# Shaping a minibinder against a Paenibacillus nuclease family protein

An aromatic ring stands out on one helix of our target: a phenylalanine, with a methionine and basic side chains for neighbors. The target is a GIY-YIG nuclease family protein from Paenibacillus, possibly a single domain of it, and our binder has 70 residues in three helices. Every structure and binding outcome here is computed, and nothing has been measured.

Target sequence: MDKERKKALAAEYVLSERPAGVFRLVHVESGKSFVGTAPDVNAMKNRLLFQLKMGSNWIKPLQNDWNEYGEDAFRYEVLELFTPPEDGMYNLKKELERMEFEWLERLQPYGDKGYNKPPHDS

Starting binder: MTEEERLKRAMDRLEERYEAFKEENNEDIEELRREFQEIIDEAKAQGLSEESLQLLRDEHGFLNFDYFLR

That phenylalanine is the target's F50, which the binder's first helix approaches. The binder's third helix runs past target R47, P39 and Y13, while its second lies near the target's N-terminus. Mutations are always in the binder, and each variant is built on and compared with the running best.

## The edges and the F50 patch

We begin with E4T/I29L, and predicted binding is weaker. Binder E4 rests against target M54, and binder I29 against target M1. The variant cannot be placed reliably, so we cannot tell which mutation is responsible.

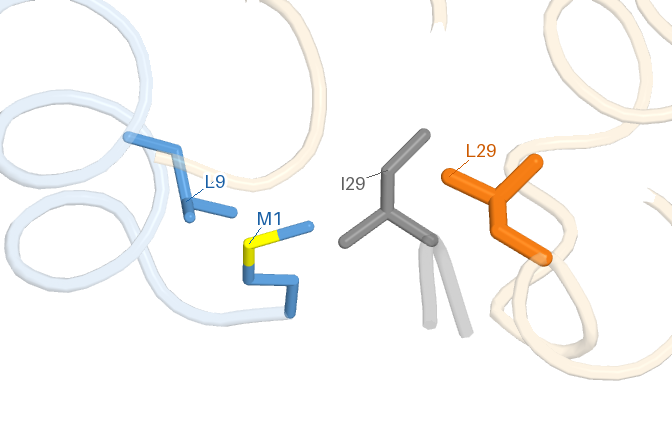
I29L overlaid on the earlier pose near target M1 and L9, with the old side chain gray, the new one orange and target residues blue. These views use one predicted model apiece and draw its polar contacts as dashes; a bond that most other predictions lack is treated as absent in the text.

L7V/L55E/D58I is expected to reduce affinity. Binder L7 and L55 both meet target F50, with L55 also touching N46, and binder D58 lies against target A43. Shortening one leucine and putting a charge in place of the other may spoil the ring's nonpolar cover, though the model offers no trustworthy arrangement to check.

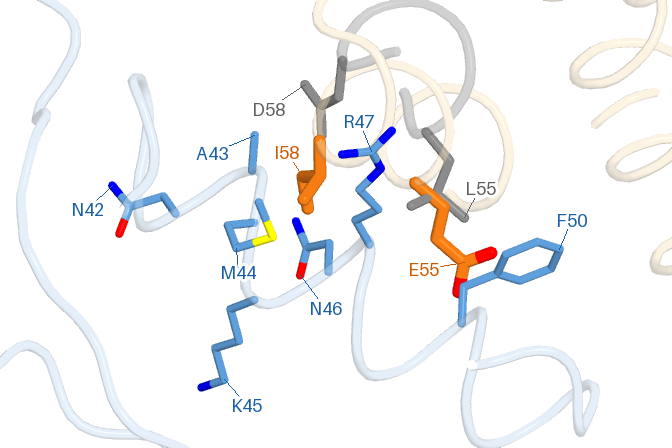
D58I and L55E overlaid on the earlier pose, near target A43, N46, R47 and F50.

With E27Y, predicted binding is essentially unchanged. The loop glutamate only grazes target M1, whereas the tyrosine lies against target K6 and K7. The binder shifts, gaining contact with target A10 and Y13 but losing its M11 contact with F50 and its E30 salt bridge to R5. Perhaps these changes cancel; we keep the starting design.

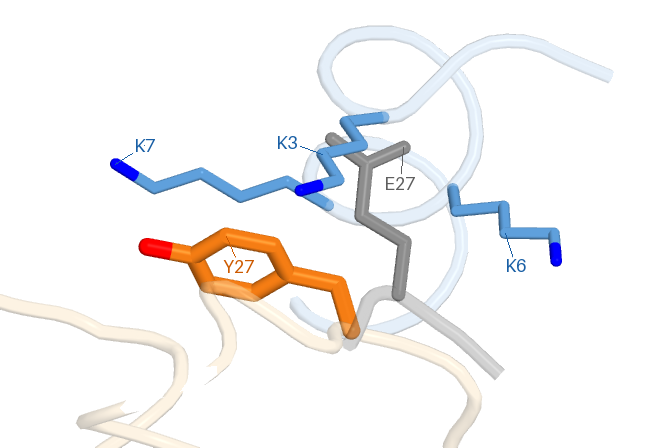
E27Y near target K3, K6 and K7, with the old binder overlaid on the new pose.

## Around target R47

The predicted effect of E59D is negative. Binder E59 forms a salt bridge with target R47, and with aspartate the placement becomes uncertain. The charge is the same but the chain is one carbon shorter, suggesting that reach matters.

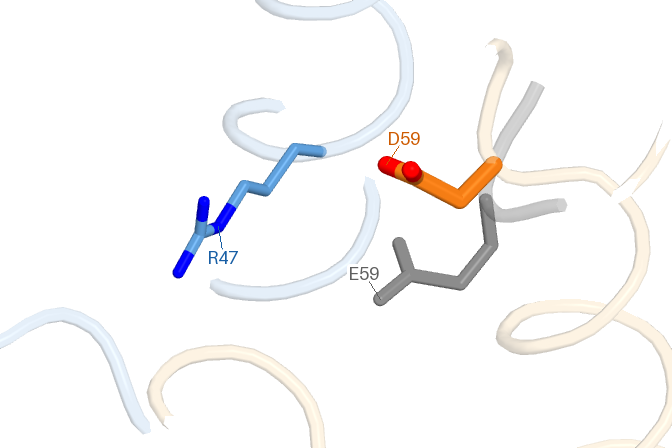
E59D beside target R47.

F62L is predicted to boost binding greatly, and it becomes the running best. Leucine meets the same target residues as phenylalanine: P39, A43, M44 and R47. Elsewhere, binder R33 gains target Y13, while binder I29 and L55 lose M1 and F50. The contacts alone do not explain the gain, but a smaller, branched side chain may fit this hollow better than a rigid ring.

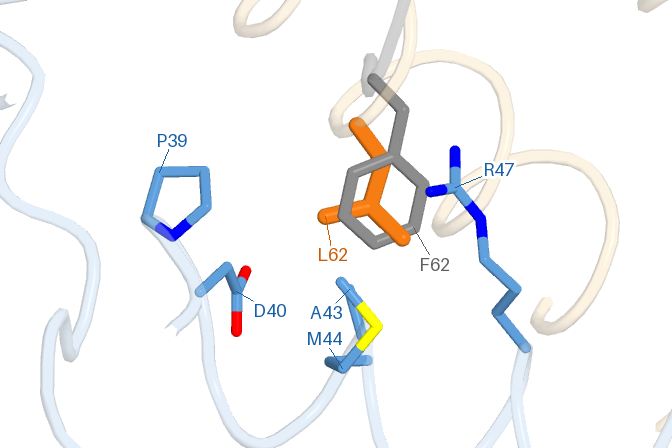
F62L among target P39, D40, A43, M44 and R47.

## The Y13 face and the M54 rim

For D28E/R33L/F68M, predicted binding is much weaker. Beforehand, binder D28 skims target K6, R33 leans on target Y13, and F68 covers target A10, Y13 and V14. Disturbing Y13 from both sides could be costly, but no dependable structure emerges to show it.

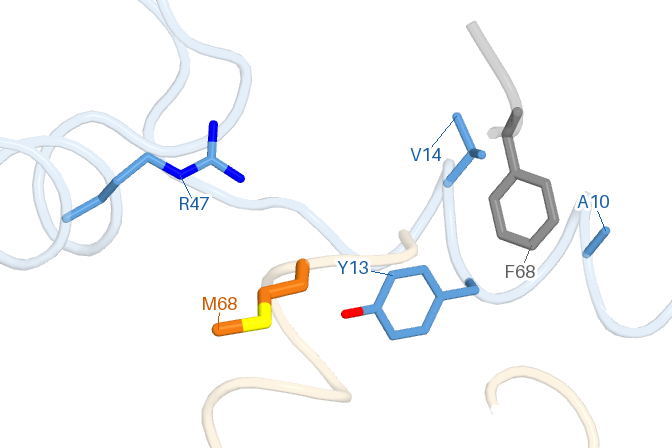
F68M overlaid on the earlier pose, near target A10, Y13 and V14.

K8F/I29V is expected to reduce affinity sharply. Both original residues make only glancing contact, K8 with target F50 and M54, and I29 with target K6 and A10. The variant's position is uncertain, and those light contacts do not account for such a loss.

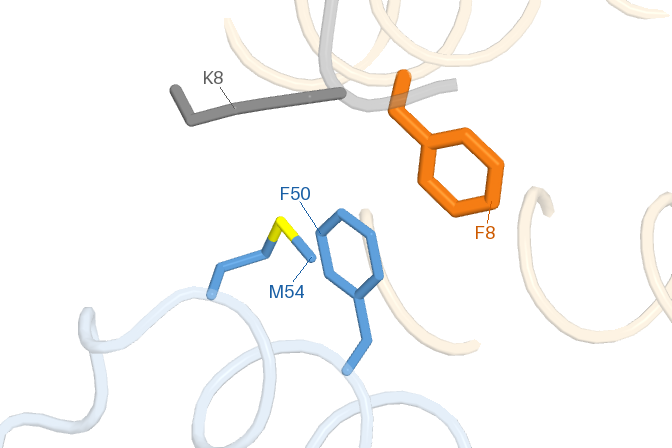
K8F overlaid on the earlier pose, near target F50 and M54.

With E4D/F68I, predicted binding is greatly improved, and both mutations carry forward. Binder D4 retains the contact with target M54 and adds a salt bridge to K53. Binder I68 stays on target A10 and Y13, exchanging V14 for L9. Binder L55 also regains F50, while R33 leaves Y13. The new charge pair and the compact nonpolar side chain could each help, and we cannot divide the credit.

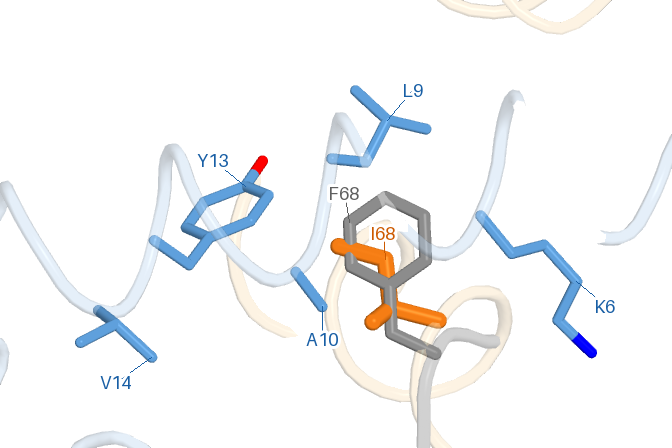
F68I near target L9, A10, Y13 and V14.

D4H is predicted to diminish binding severely. Aspartate pairs with target K53 and touches M54; with histidine, the model finds no convincing placement. Histidine is bulkier and lacks the negative charge, so this result supports a role for the salt bridge.

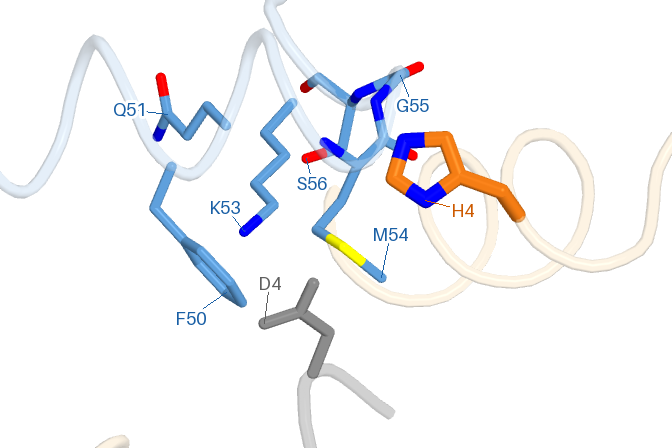
D4H overlaid on the earlier pose, near target F50, K53 and M54.

## Between Y13 and P39

G61F/N64L/L69N is expected to enhance affinity, and all three mutations enter the running best. Binder G61 has no lasting contact at this stage, but F61 reaches target Y13, R18, P39 and D40. Binder L64 gives up the asparagine's hydrogen bond to Y13 and only brushes that ring. Position 69 moves from target L92 to K93, which binder F65 now also touches. Filling the space beside a glycine with an aromatic ring is a plausible source of the gain, although it is not tested alone.

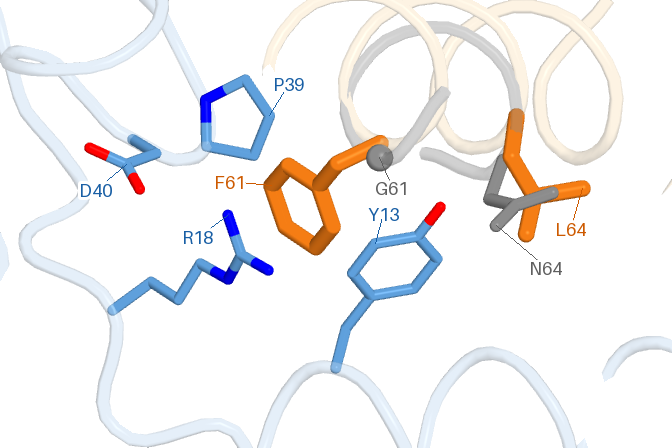
G61F and N64L near target Y13, R18, P39 and D40.

## Back to F50

L55M leaves predicted binding about where it is, so leucine stays. Either side chain lies against target N46 and F50. Binder D58 trades its hydrogen bond with N46 for a salt bridge with target R18, but also approaches the like-charged D40, and binder F61 gains a backbone hydrogen bond to Y13. These shifts may offset one another.

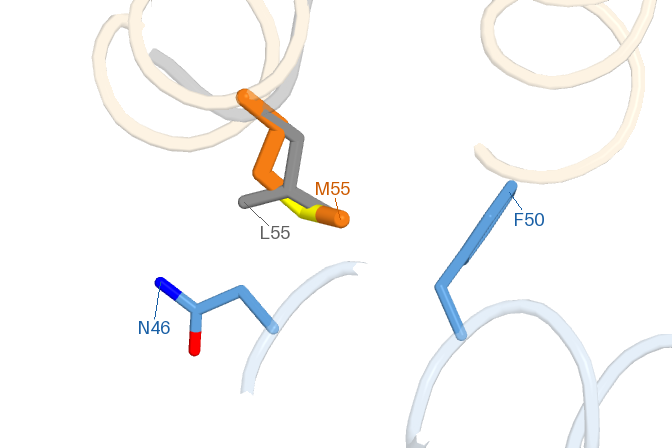
L55M beside target N46 and F50.

Predicted binding is reduced by L7G. Leucine sits against target F50, whereas glycine makes no persistent contact, and binder D4 loses its touch on the ring too. Lost nonpolar contact is a likely cause, and glycine may also loosen the helix.

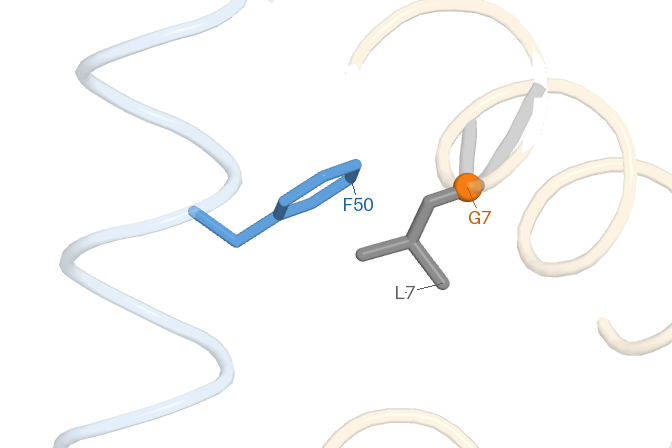
L7G beside target F50.

K8F/A20E has no appreciable predicted effect and is set aside. Binder K8 by now lies against target F50 and M54; phenylalanine does the same and adds S56, while binder D4 loses F50. Position 20 stays clear of the target either way. The lysine's carbon chain apparently covers this patch well enough.

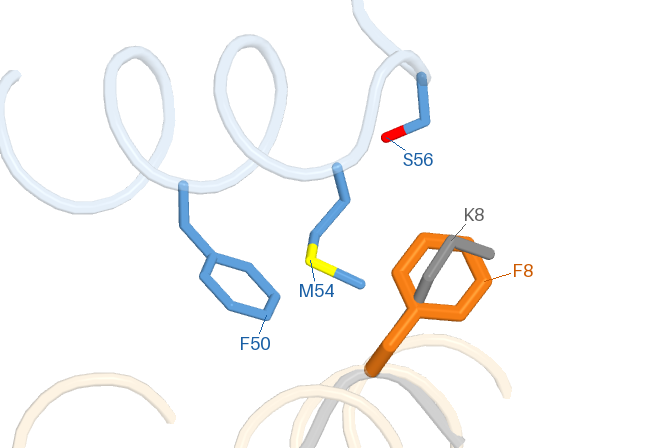
K8F near target F50, M54 and S56.

## The P39 patch and the outer surfaces

For E27I/F61K/L64V, the predicted effect is negative. Binder position 27 exchanges its hydrogen bond and contact with target M1 for a backbone hydrogen bond to K6, and position 64 moves from the edge of Y13 to V14. Binder K61 forms a salt bridge with target D40 and a hydrogen bond to the V14 backbone, but abandons Y13, R18 and P39. New polar bonds may not repay the loss of the ring, though the other mutations could contribute.

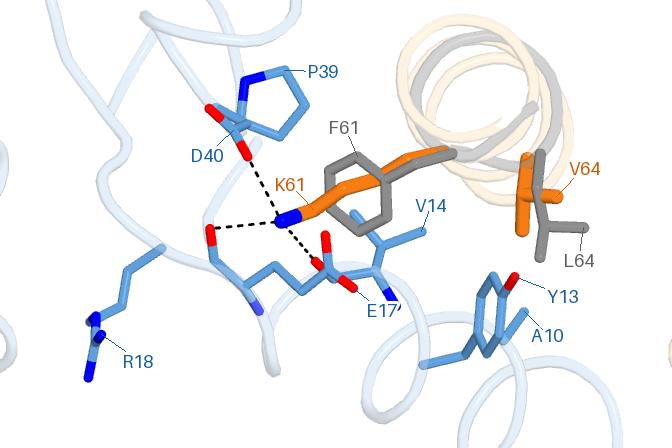
F61K and L64V near target Y13, V14, R18, P39 and D40.

Predicted binding is unchanged with E38A, and we retain glutamate. Neither side chain at this second-helix position engages the target, which fits the outcome.

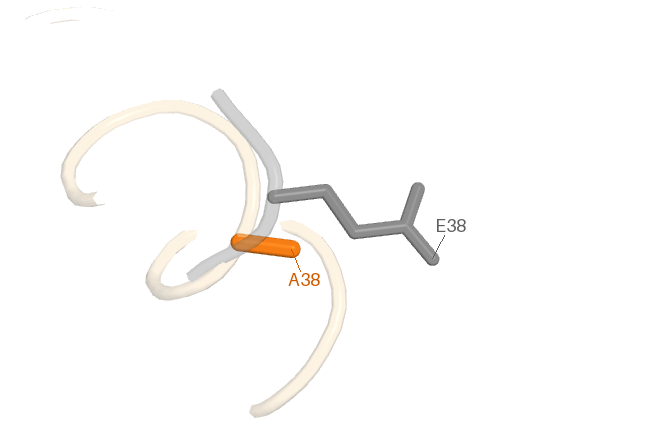
E38A, with no target residue close enough to be drawn.

K8F/R17K/L55M also comes out about level in predicted binding and is not kept. Binder F8 adds target S56 to F50 and M54, M55 preserves the leucine's contacts, and position 17 remains off the interface. Binder D58 and F61 rearrange just as they do with L55M alone.

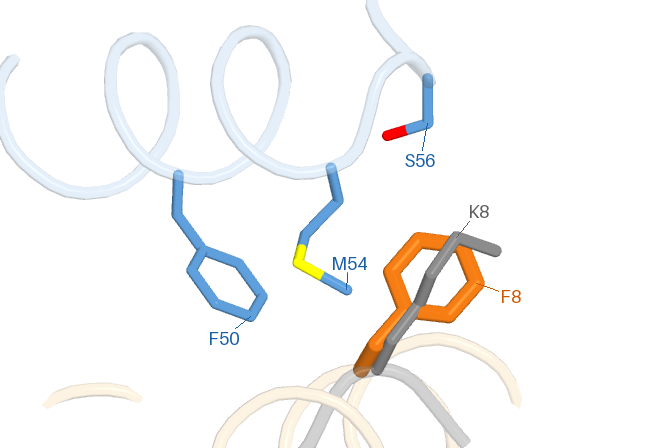
K8F beside target F50, M54 and S56.

L7F/I29L/F61M makes predicted binding far weaker. Binder F7 still touches target F50, but binder D4 loses F50, M54 and its salt bridge to K53, perhaps displaced by the larger ring. Position 29 leaves target M1 and just grazes A10, and position 61 exchanges Y13 for V14 while keeping R18, P39 and D40. Binder D66 gains a salt bridge to R47, evidently too little to compensate. No single mutation can be blamed.

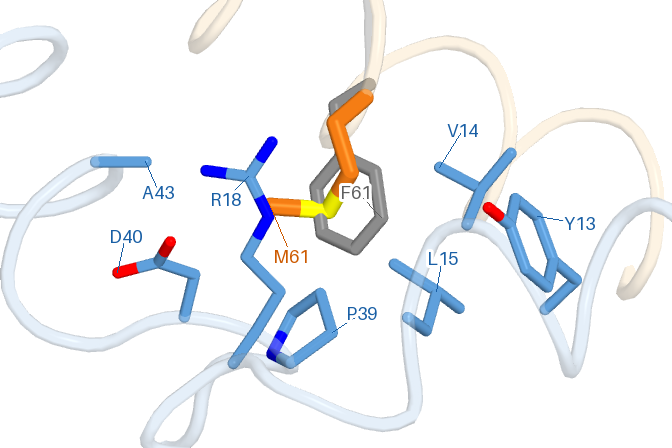
F61M near target Y13, V14, R18, P39 and D40.

## The N-terminus and the M54 rim

I29M makes little difference to predicted binding, so isoleucine remains. The isoleucine touches target M1, while methionine finds no stable partner, suggesting that this contact is dispensable in the running best.

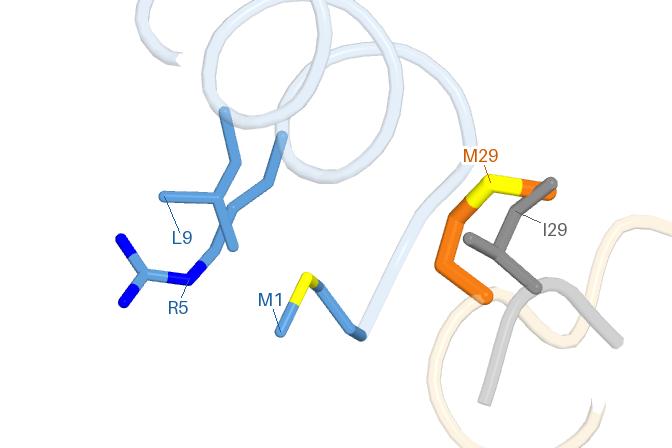
I29M near target M1, R5 and L9.

With K8F/R17K, predicted affinity holds steady, and neither mutation is adopted. Binder F8 again extends the lysine's F50 and M54 contacts to target S56, and position 17 has no partner before or after. Touching more of the target need not improve a design.

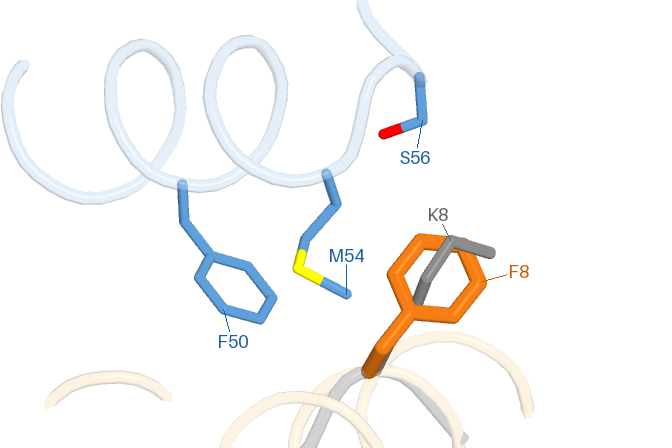
K8F against target F50, M54 and S56.

## What this target wants

The overall best design carries E4D/G61F/F62L/N64L/F68I/L69N. Its predicted binding is far stronger than that of the start, and its interface is modelled with confidence.

Final binder: MTEDERLKRAMDRLEERYEAFKEENNEDIEELRREFQEIIDEAKAQGLSEESLQLLRDEHFLLLFDYINR

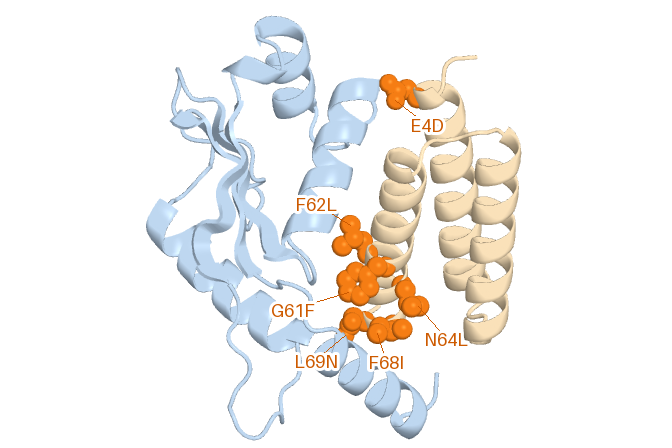
The whole final complex, with the target pale blue, the binder pale orange and side chains that differ from the start shown as orange spheres.

The predictions favor nonpolar cover for target F50, supplied by binder L7, M11 and L55. Leucine is the best-supported choice at position 7, methionine is tolerated at 55, and position 8 accepts lysine or phenylalanine in the final background. They also favor acids that reach the target's basic residues: aspartate at binder position 4 for K53, and glutamate at 59 for R47.

Along the third helix, the clearest preference is leucine over phenylalanine at 62, against target P39, A43, M44 and R47. Binder F61, F65 and I68 surround target Y13. The aromatic ring at 61 and the branched side chain at 68 are both favored, with the caveat that each arrives alongside other mutations.

The predictions argue against histidine at 4, glycine at 7 and the shorter acid at 59, and variants that replace F61 also fare worse. Mutations at binder positions 17, 20 and 38, away from the target, bring no predicted gain.